Design review of a minibinder against a putative Hyphomicrobiales transcriptional regulator

A phenylalanine at the end of a helix, just ahead of a proline-containing loop, marked the binding site on this target, a putative transcriptional regulator from Hyphomicrobiales. A three-helix minibinder of 64 residues lay against it. All structures and binding effects described here were computed, not measured.

Target sequence: MVQDKMAGNQTASVTDEITNSLGREILRGLFPPGATLIGEEEICARFGASRSAAREAVKILWAKGLLVTRPRRGSRIRPLKDWNFLDPAVLGWLRASATPRHFIIELLEVRLGFECEAAALAASRNNPDEIAAIREAFEAMRAASSGQGDPVLSDAAFHEAVLAATGNRFFLPLSALIHTALQYSVPTTNALFGHPVGDLDAHGKVLRAIESGDSARARKAMHDMLSEVLARVRTAAELTGAG

Starting binder sequence: SERRREIMERLIALLEDMLAGAKGLNAKYIQASINALKKKGKEGITDEDLDAVYDFIIEVILMQ

This is the structural model for those sequences.
Amino acid sequence: MVQDKMAGNQTASVTDEITNSLGREILRGLFPPGATLIGEEEICARFGASRSAAREAVKILWAKGLLVTRPRRGSRIRPLKDWNFLDPAVLGWLRASATPRHFIIELLEVRLGFECEAAALAASRNNPDEIAAIREAFEAMRAASSGQGDPVLSDAAFHEAVLAATGNRFFLPLSALIHTALQYSVPTTNALFGHPVGDLDAHGKVLRAIESGDSARARKAMHDMLSEVLARVRTAAELTGAG
Amino acid sequence: SERRREIMERLIALLEDMLAGAKGLNAKYIQASINALKKKGKEGITDEDLDAVYDFIIEVILMQ
């Protein structure tokens, strides 16, 4: 009985290891769309895993849109269009892969598309409790700018609070894209140079526009902020090439 | 190599431009990265060093 529980924990832990390792390899392009994933026996051998753990990991990857399973033919990598890039695990594998940093431009382009309208909706909705949550996140950014707290988490919380203030539940899952963009290189950067803090002036303009109830002003403030970021990222990428 | 030196100089120029508009902790971190990159340039700059500085630049911009 105790041995069964410990074996179950080891299976689950190994399942996560398999899933994350293969997920990163798929996102890195080792198994491109159309390729056949390594078979169950090879997975078991590579990870020292039971067949149950290997099958569960494959099932998880299948559920995220990465695989199609074929009887007697193994699992094939699905076309890129089927991959669930709103899944936090998939986004995490993308961020951890050694790929060209072009995905950050793609993330900024989509953020520009939905965050500007989220700000406008938040202003139009003008709900005091929701606006207070945005203000609280802004104050956390202010604290982080003087060394108190986590600058990445507070910046992400600001944008997430704007999504929540739309009153539209379909905006909330898009927070995964915001988190991925803001956590771009956190482990590497923190080790070398410290982590930059957020732009209080730009975020303050968004907050004040939302507080005023002016949808057009809120849309513009968010657009100005994100479009400037996108333009500067594009410029930096051009100056250094594909590195 | 000459390619790495050329990239390093472009990164330093970009960092110096960013420093002119930076405040508080960001100005401190940007100045530190400039100083570190110039020091590594004298000792031998690697592709990994350049990648790390590029990632830092992108992160500063993203937090803007």

Each step was compared with the running best, initially the starting binder.

When Y54T and D55Y were made in helix 3, predicted binding went down. Binder Y54 had rested against target R101, A236, A237 and T240, while binder D55 had formed a salt bridge with target R101 and a hydrogen bond with target Y184. The variant could not be placed reliably, and neither mutation could be blamed alone.

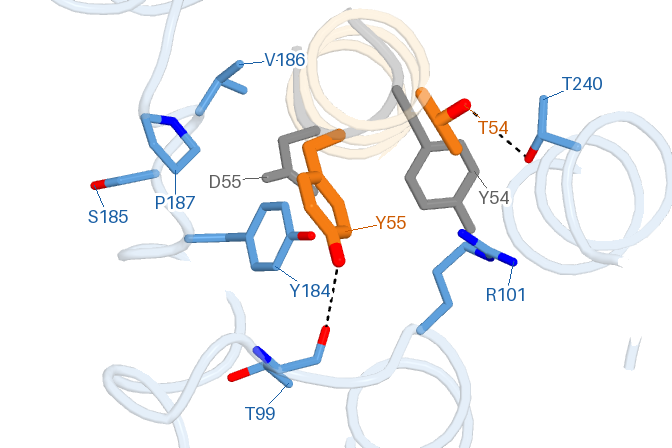
Y54T and D55Y near target R101, Y184 and T240, with old side chains gray, new ones orange and target residues blue. Each close-up shows one of several predicted models, with close polar atoms joined by dashes; the description keeps to bonds found in a majority of the models.

The binding outlook for L14F with A52I was predicted to be strongly positive. In helix 1, phenylalanine kept leucine's contacts with target A236 and L239 and added T235. In helix 3, alanine had only grazed the target, whereas isoleucine met its T188, T189, L192 and F193. Both larger side chains probably buried more nonpolar surface, and the pair was carried forward.

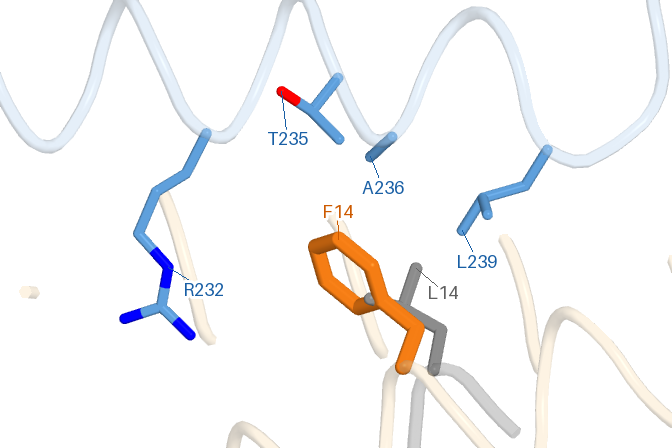
L14F beside target R232, T235, A236 and L239.

The modelled interface for L11K was worse than that of the running best. Lysine still touched target L239 and added a hydrogen bond to its backbone, but binder R10 lost its own bond there and binder I7 left target T240. The new bond apparently did not repay the disturbance along helix 1.

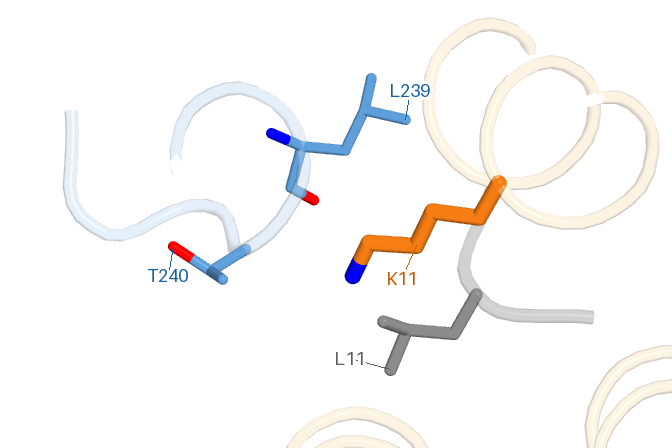
L11K beside target L239 and T240.

The binder was next modified through D55P, and its predicted affinity fell sharply. Aspartate had engaged target R101, Y184 and V186, and no dependable bound structure emerged for the variant. Proline lacks both the carboxylate and a backbone amide hydrogen, so it probably distorted helix 3 as well as removing polar contacts.

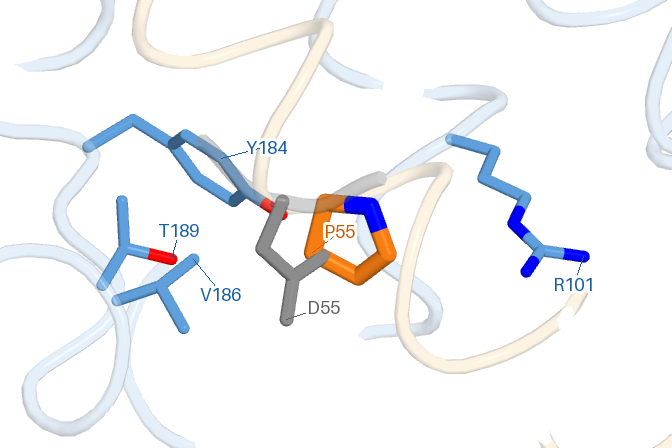
D55P near target R101, Y184 and V186.

In a word, the prediction for F14M with I61V was worse. Methionine reached target R232 but gave up the ring's contact with target L239. Valine kept target V229 and R232 but lost V233. Thinner nonpolar coverage may have outweighed a new salt bridge between binder D17 and target R232.

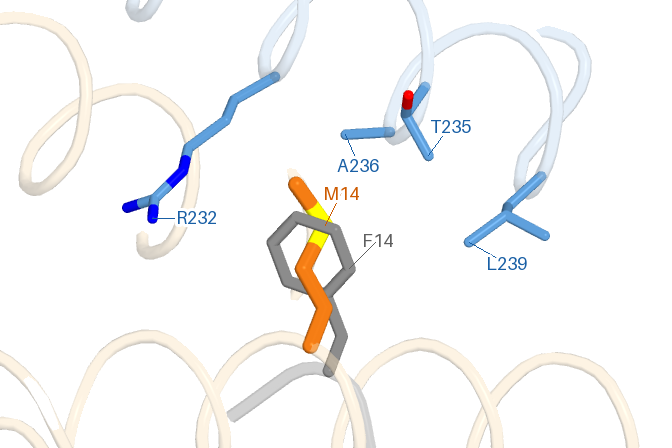
F14M beside target R232, T235, A236 and L239.

For the Y54F and L62E variant, computed affinity declined steeply, and the binder's position became uncertain. Y54F removed only a hydroxyl near target R101 and T240, while L62E put a charge where leucine had nestled against target I104 and Y184. Burying a carboxylate seemed the likelier cause, though neither mutation was tested alone.

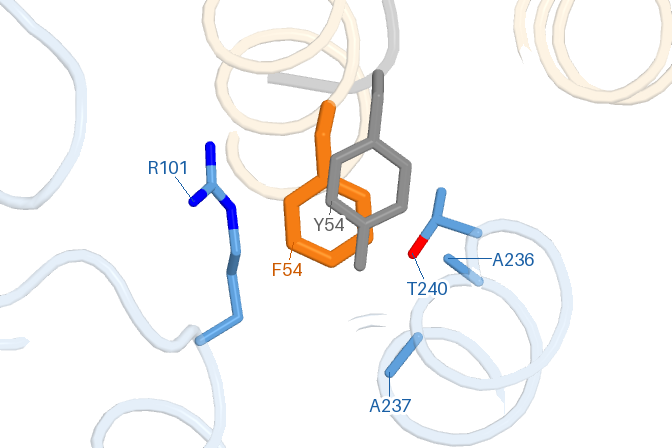
Y54F among target R101, A236, A237 and T240.

When I52A and M63Y were made together, predicted binding dropped a long way. I52A withdrew the bulk that had covered target L192 and F193. Binder M63 had fitted among target P151, V152, D155 and the P196 to G198 loop, where a rigid ring may have been too large. With no trustworthy model of the complex, the two effects remained unresolved.

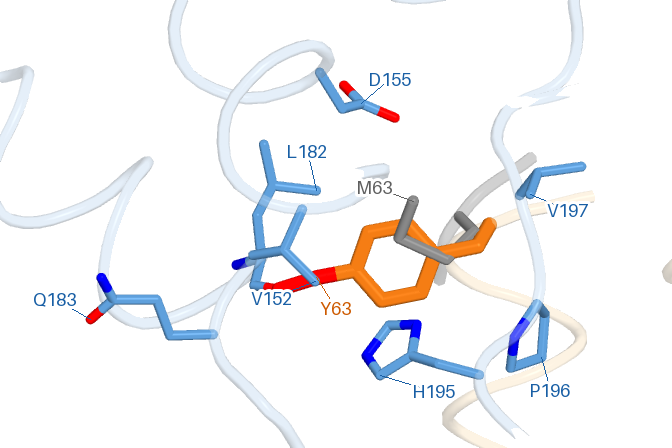
M63Y near target V152, D155, P196 and V197.

The computed outlook for N26K with I61L was strongly negative. Binder N26 had touched target P196 and hydrogen-bonded to the backbone of target V197, while binder I61 had met target V229, R232 and V233. No convincing placement was found for the variant. A long, charged lysine may have been unable to replace the short amide's bond.

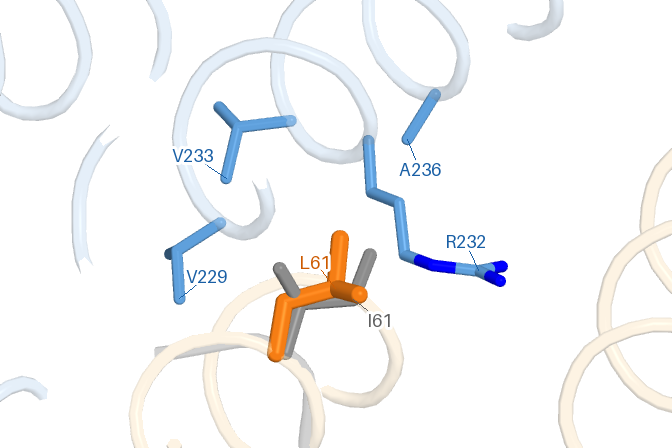
I61L near target V229, R232 and V233.

The modelled interface for I7A was about equal to that of the running best, which was retained. Isoleucine had touched target T240, and alanine found no steady partner. That contact therefore appeared dispensable.

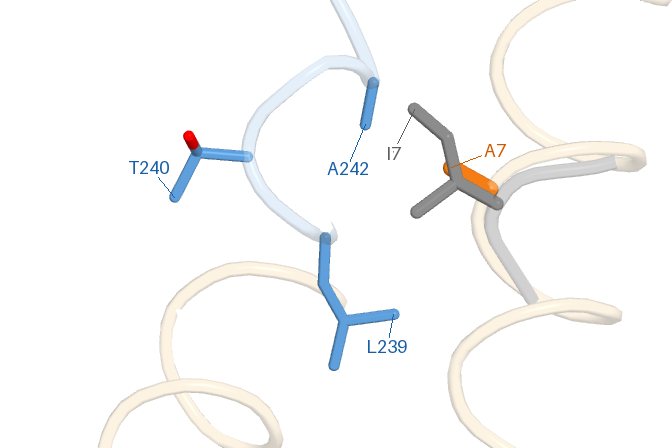
I7A near target L239, T240 and A242.

With F14V and M63K as the modifications, expected affinity fell sharply. Valine kept target L239 but no longer reached T235 or A236. Lysine preserved the backbone hydrogen bond to target D199, yet of methionine's other target neighbours it held only V152 and P196. Both positions lost packing, and the added charge may have been costly to bury.

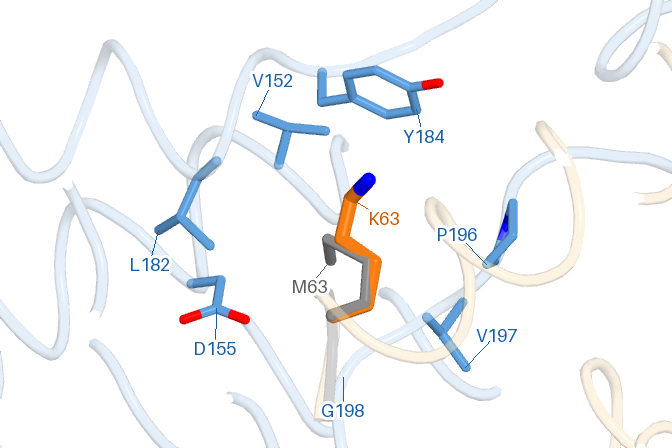
M63K among target V152, D155, P196 and V197.

Summed up in a word, the forecast for A36F was better. Alanine in helix 2 had touched target F193, and the ring extended that contact to target L192, plausibly covering more of this hydrophobic patch. Farther away, binder Q64 traded its hydrogen bond with target R232 for bonds to target R111, H159 and D199. A36F joined the running best.

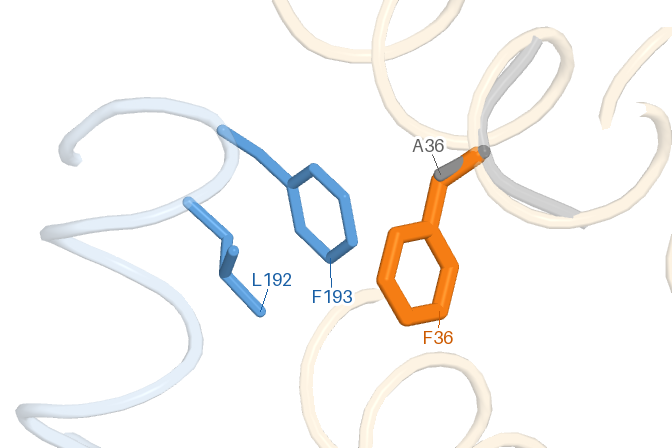
A36F beside target L192 and F193.

For the E59Q variant, predicted affinity held about steady. Like glutamate, glutamine lay against target Y184 and P196, but it exchanged the hydrogen bond to target T189 for bonds to target N190 and the V186 backbone. The charge seemed unnecessary, and the mutation was not kept.

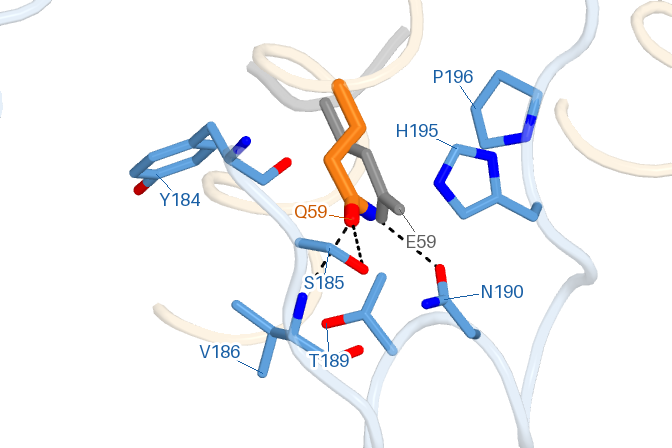
E59Q among target Y184, V186, T189 and N190.

When E59M was made instead, modelled binding stayed roughly where it was. Methionine gave up the side-chain hydrogen bond and spread across target Y184, S185, T189, H195 and P196. Packing could apparently substitute for polar bonding here, and the running best kept its glutamate.

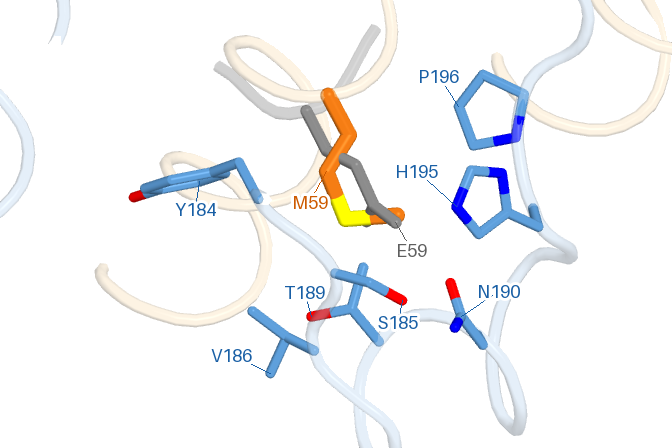
E59M among target Y184, T189, H195 and P196.

The predicted outlook for D55Y with M63V was about neutral. Tyrosine replaced aspartate's hydrogen bond to target Y184 with packing and stayed against target V186. Valine left target V152 and D155 and sat along target P196, V197 and G198. Neither was adopted. This tolerance cast suspicion on Y54T in the first step, although the surrounding sequence differed.

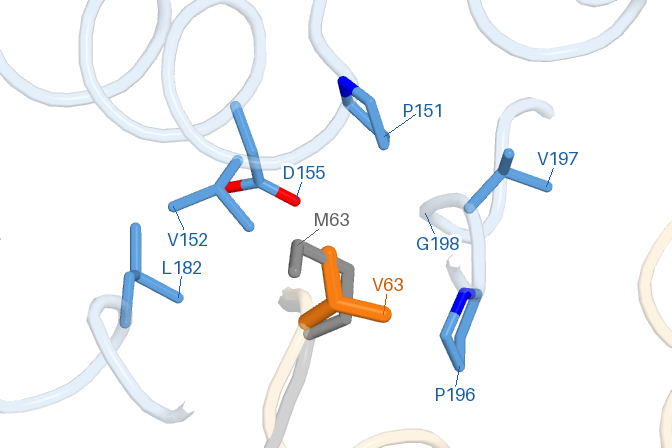
M63V near target V152, P196, V197 and G198.

The computed interface for N26E with E59Q was worse than that of the running best. Binder Q59 hydrogen-bonded to target V186 and T189, but binder E26 lost asparagine's bond to the target V197 backbone and scarcely reached that residue. Because E59Q alone had been neutral, N26E was the probable cause, consistent with the earlier loss involving N26K.

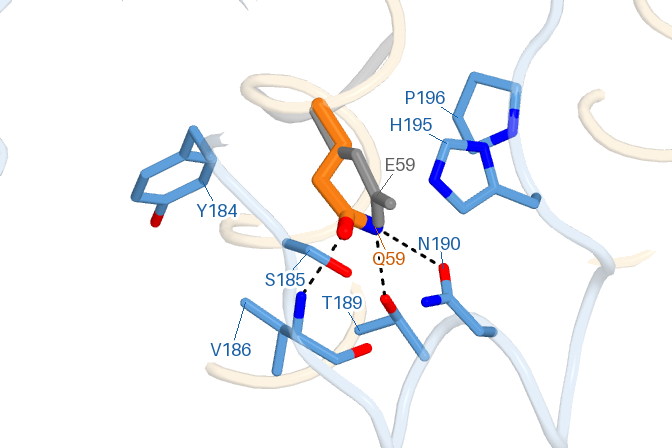
E59Q beside target Y184, V186, T189 and P196.

The binder was then altered through I61L and L62I, and its predicted affinity rose. Binder L61 kept target R232 and V233 but left V229, while binder I62 met target I104 and Y184 as leucine had. Binder D17 gained a salt bridge with target R232, but that had also appeared in a losing variant, so the contacts did not clearly explain the gain. Both mutations were carried forward, and the result pointed to N26K as the liability in the earlier pairing with I61L.

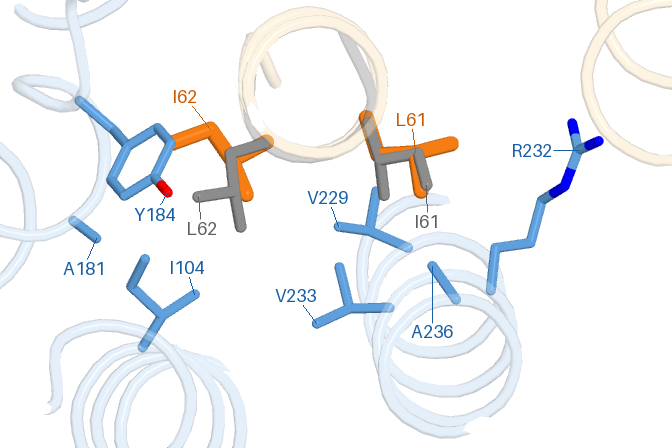
I61L and L62I among target I104, Y184, R232 and V233.

The one-word prediction for Y54L was neutral. Leucine retained tyrosine's contacts with target R101, A236 and T240, losing only A237. A sizeable nonpolar side chain seemed sufficient without a ring or hydroxyl, which further implicated L62E in its pairing with Y54F. The running best was unchanged.

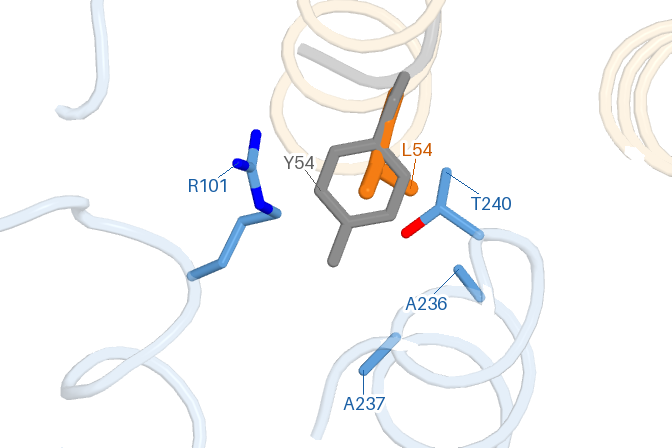
Y54L among target R101, A236, A237 and T240.

The best design overall carried L14F, A36F, A52I, I61L and L62I. It ranked far above the start in predicted binding, and its interface was modelled with confidence.

Final binder sequence: SERRREIMERLIAFLEDMLAGAKGLNAKYIQASINFLKKKGKEGITDEDLDIVYDFIIEVLIMQ

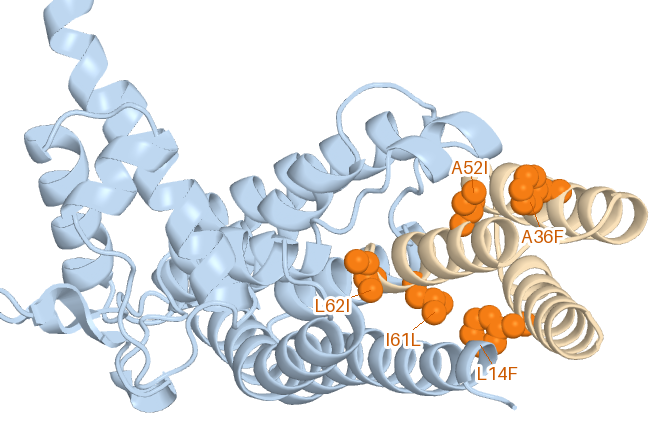
The whole final complex, with the target pale blue, the binder pale orange and side chains that differ from the start as orange spheres.

The predictions favored a binder that surrounded target F193 and its neighbours with large nonpolar side chains, namely binder F36 and I52 alongside Y29 and F56. They also favored phenylalanine at binder position 14, over target T235, A236 and L239, and the binder pair L61 and I62, against target V233, I104 and Y184. Of the retained mutations, only A36F was tested alone. Among polar contacts, the bond from binder N26 to the target V197 backbone looked most worth preserving.

There was latitude elsewhere in the binder. Position 7 accepted alanine, 54 accepted leucine, 59 accepted glutamine or methionine, and Y55 with V63 was tolerated as a pair. The predictions argued against proline at binder position 55 and lysine at 11. On the less direct evidence of paired mutations, they also disfavored charge at 26, 62 or 63, tyrosine at 63, threonine at 54, and smaller side chains at 14, 52 or 61.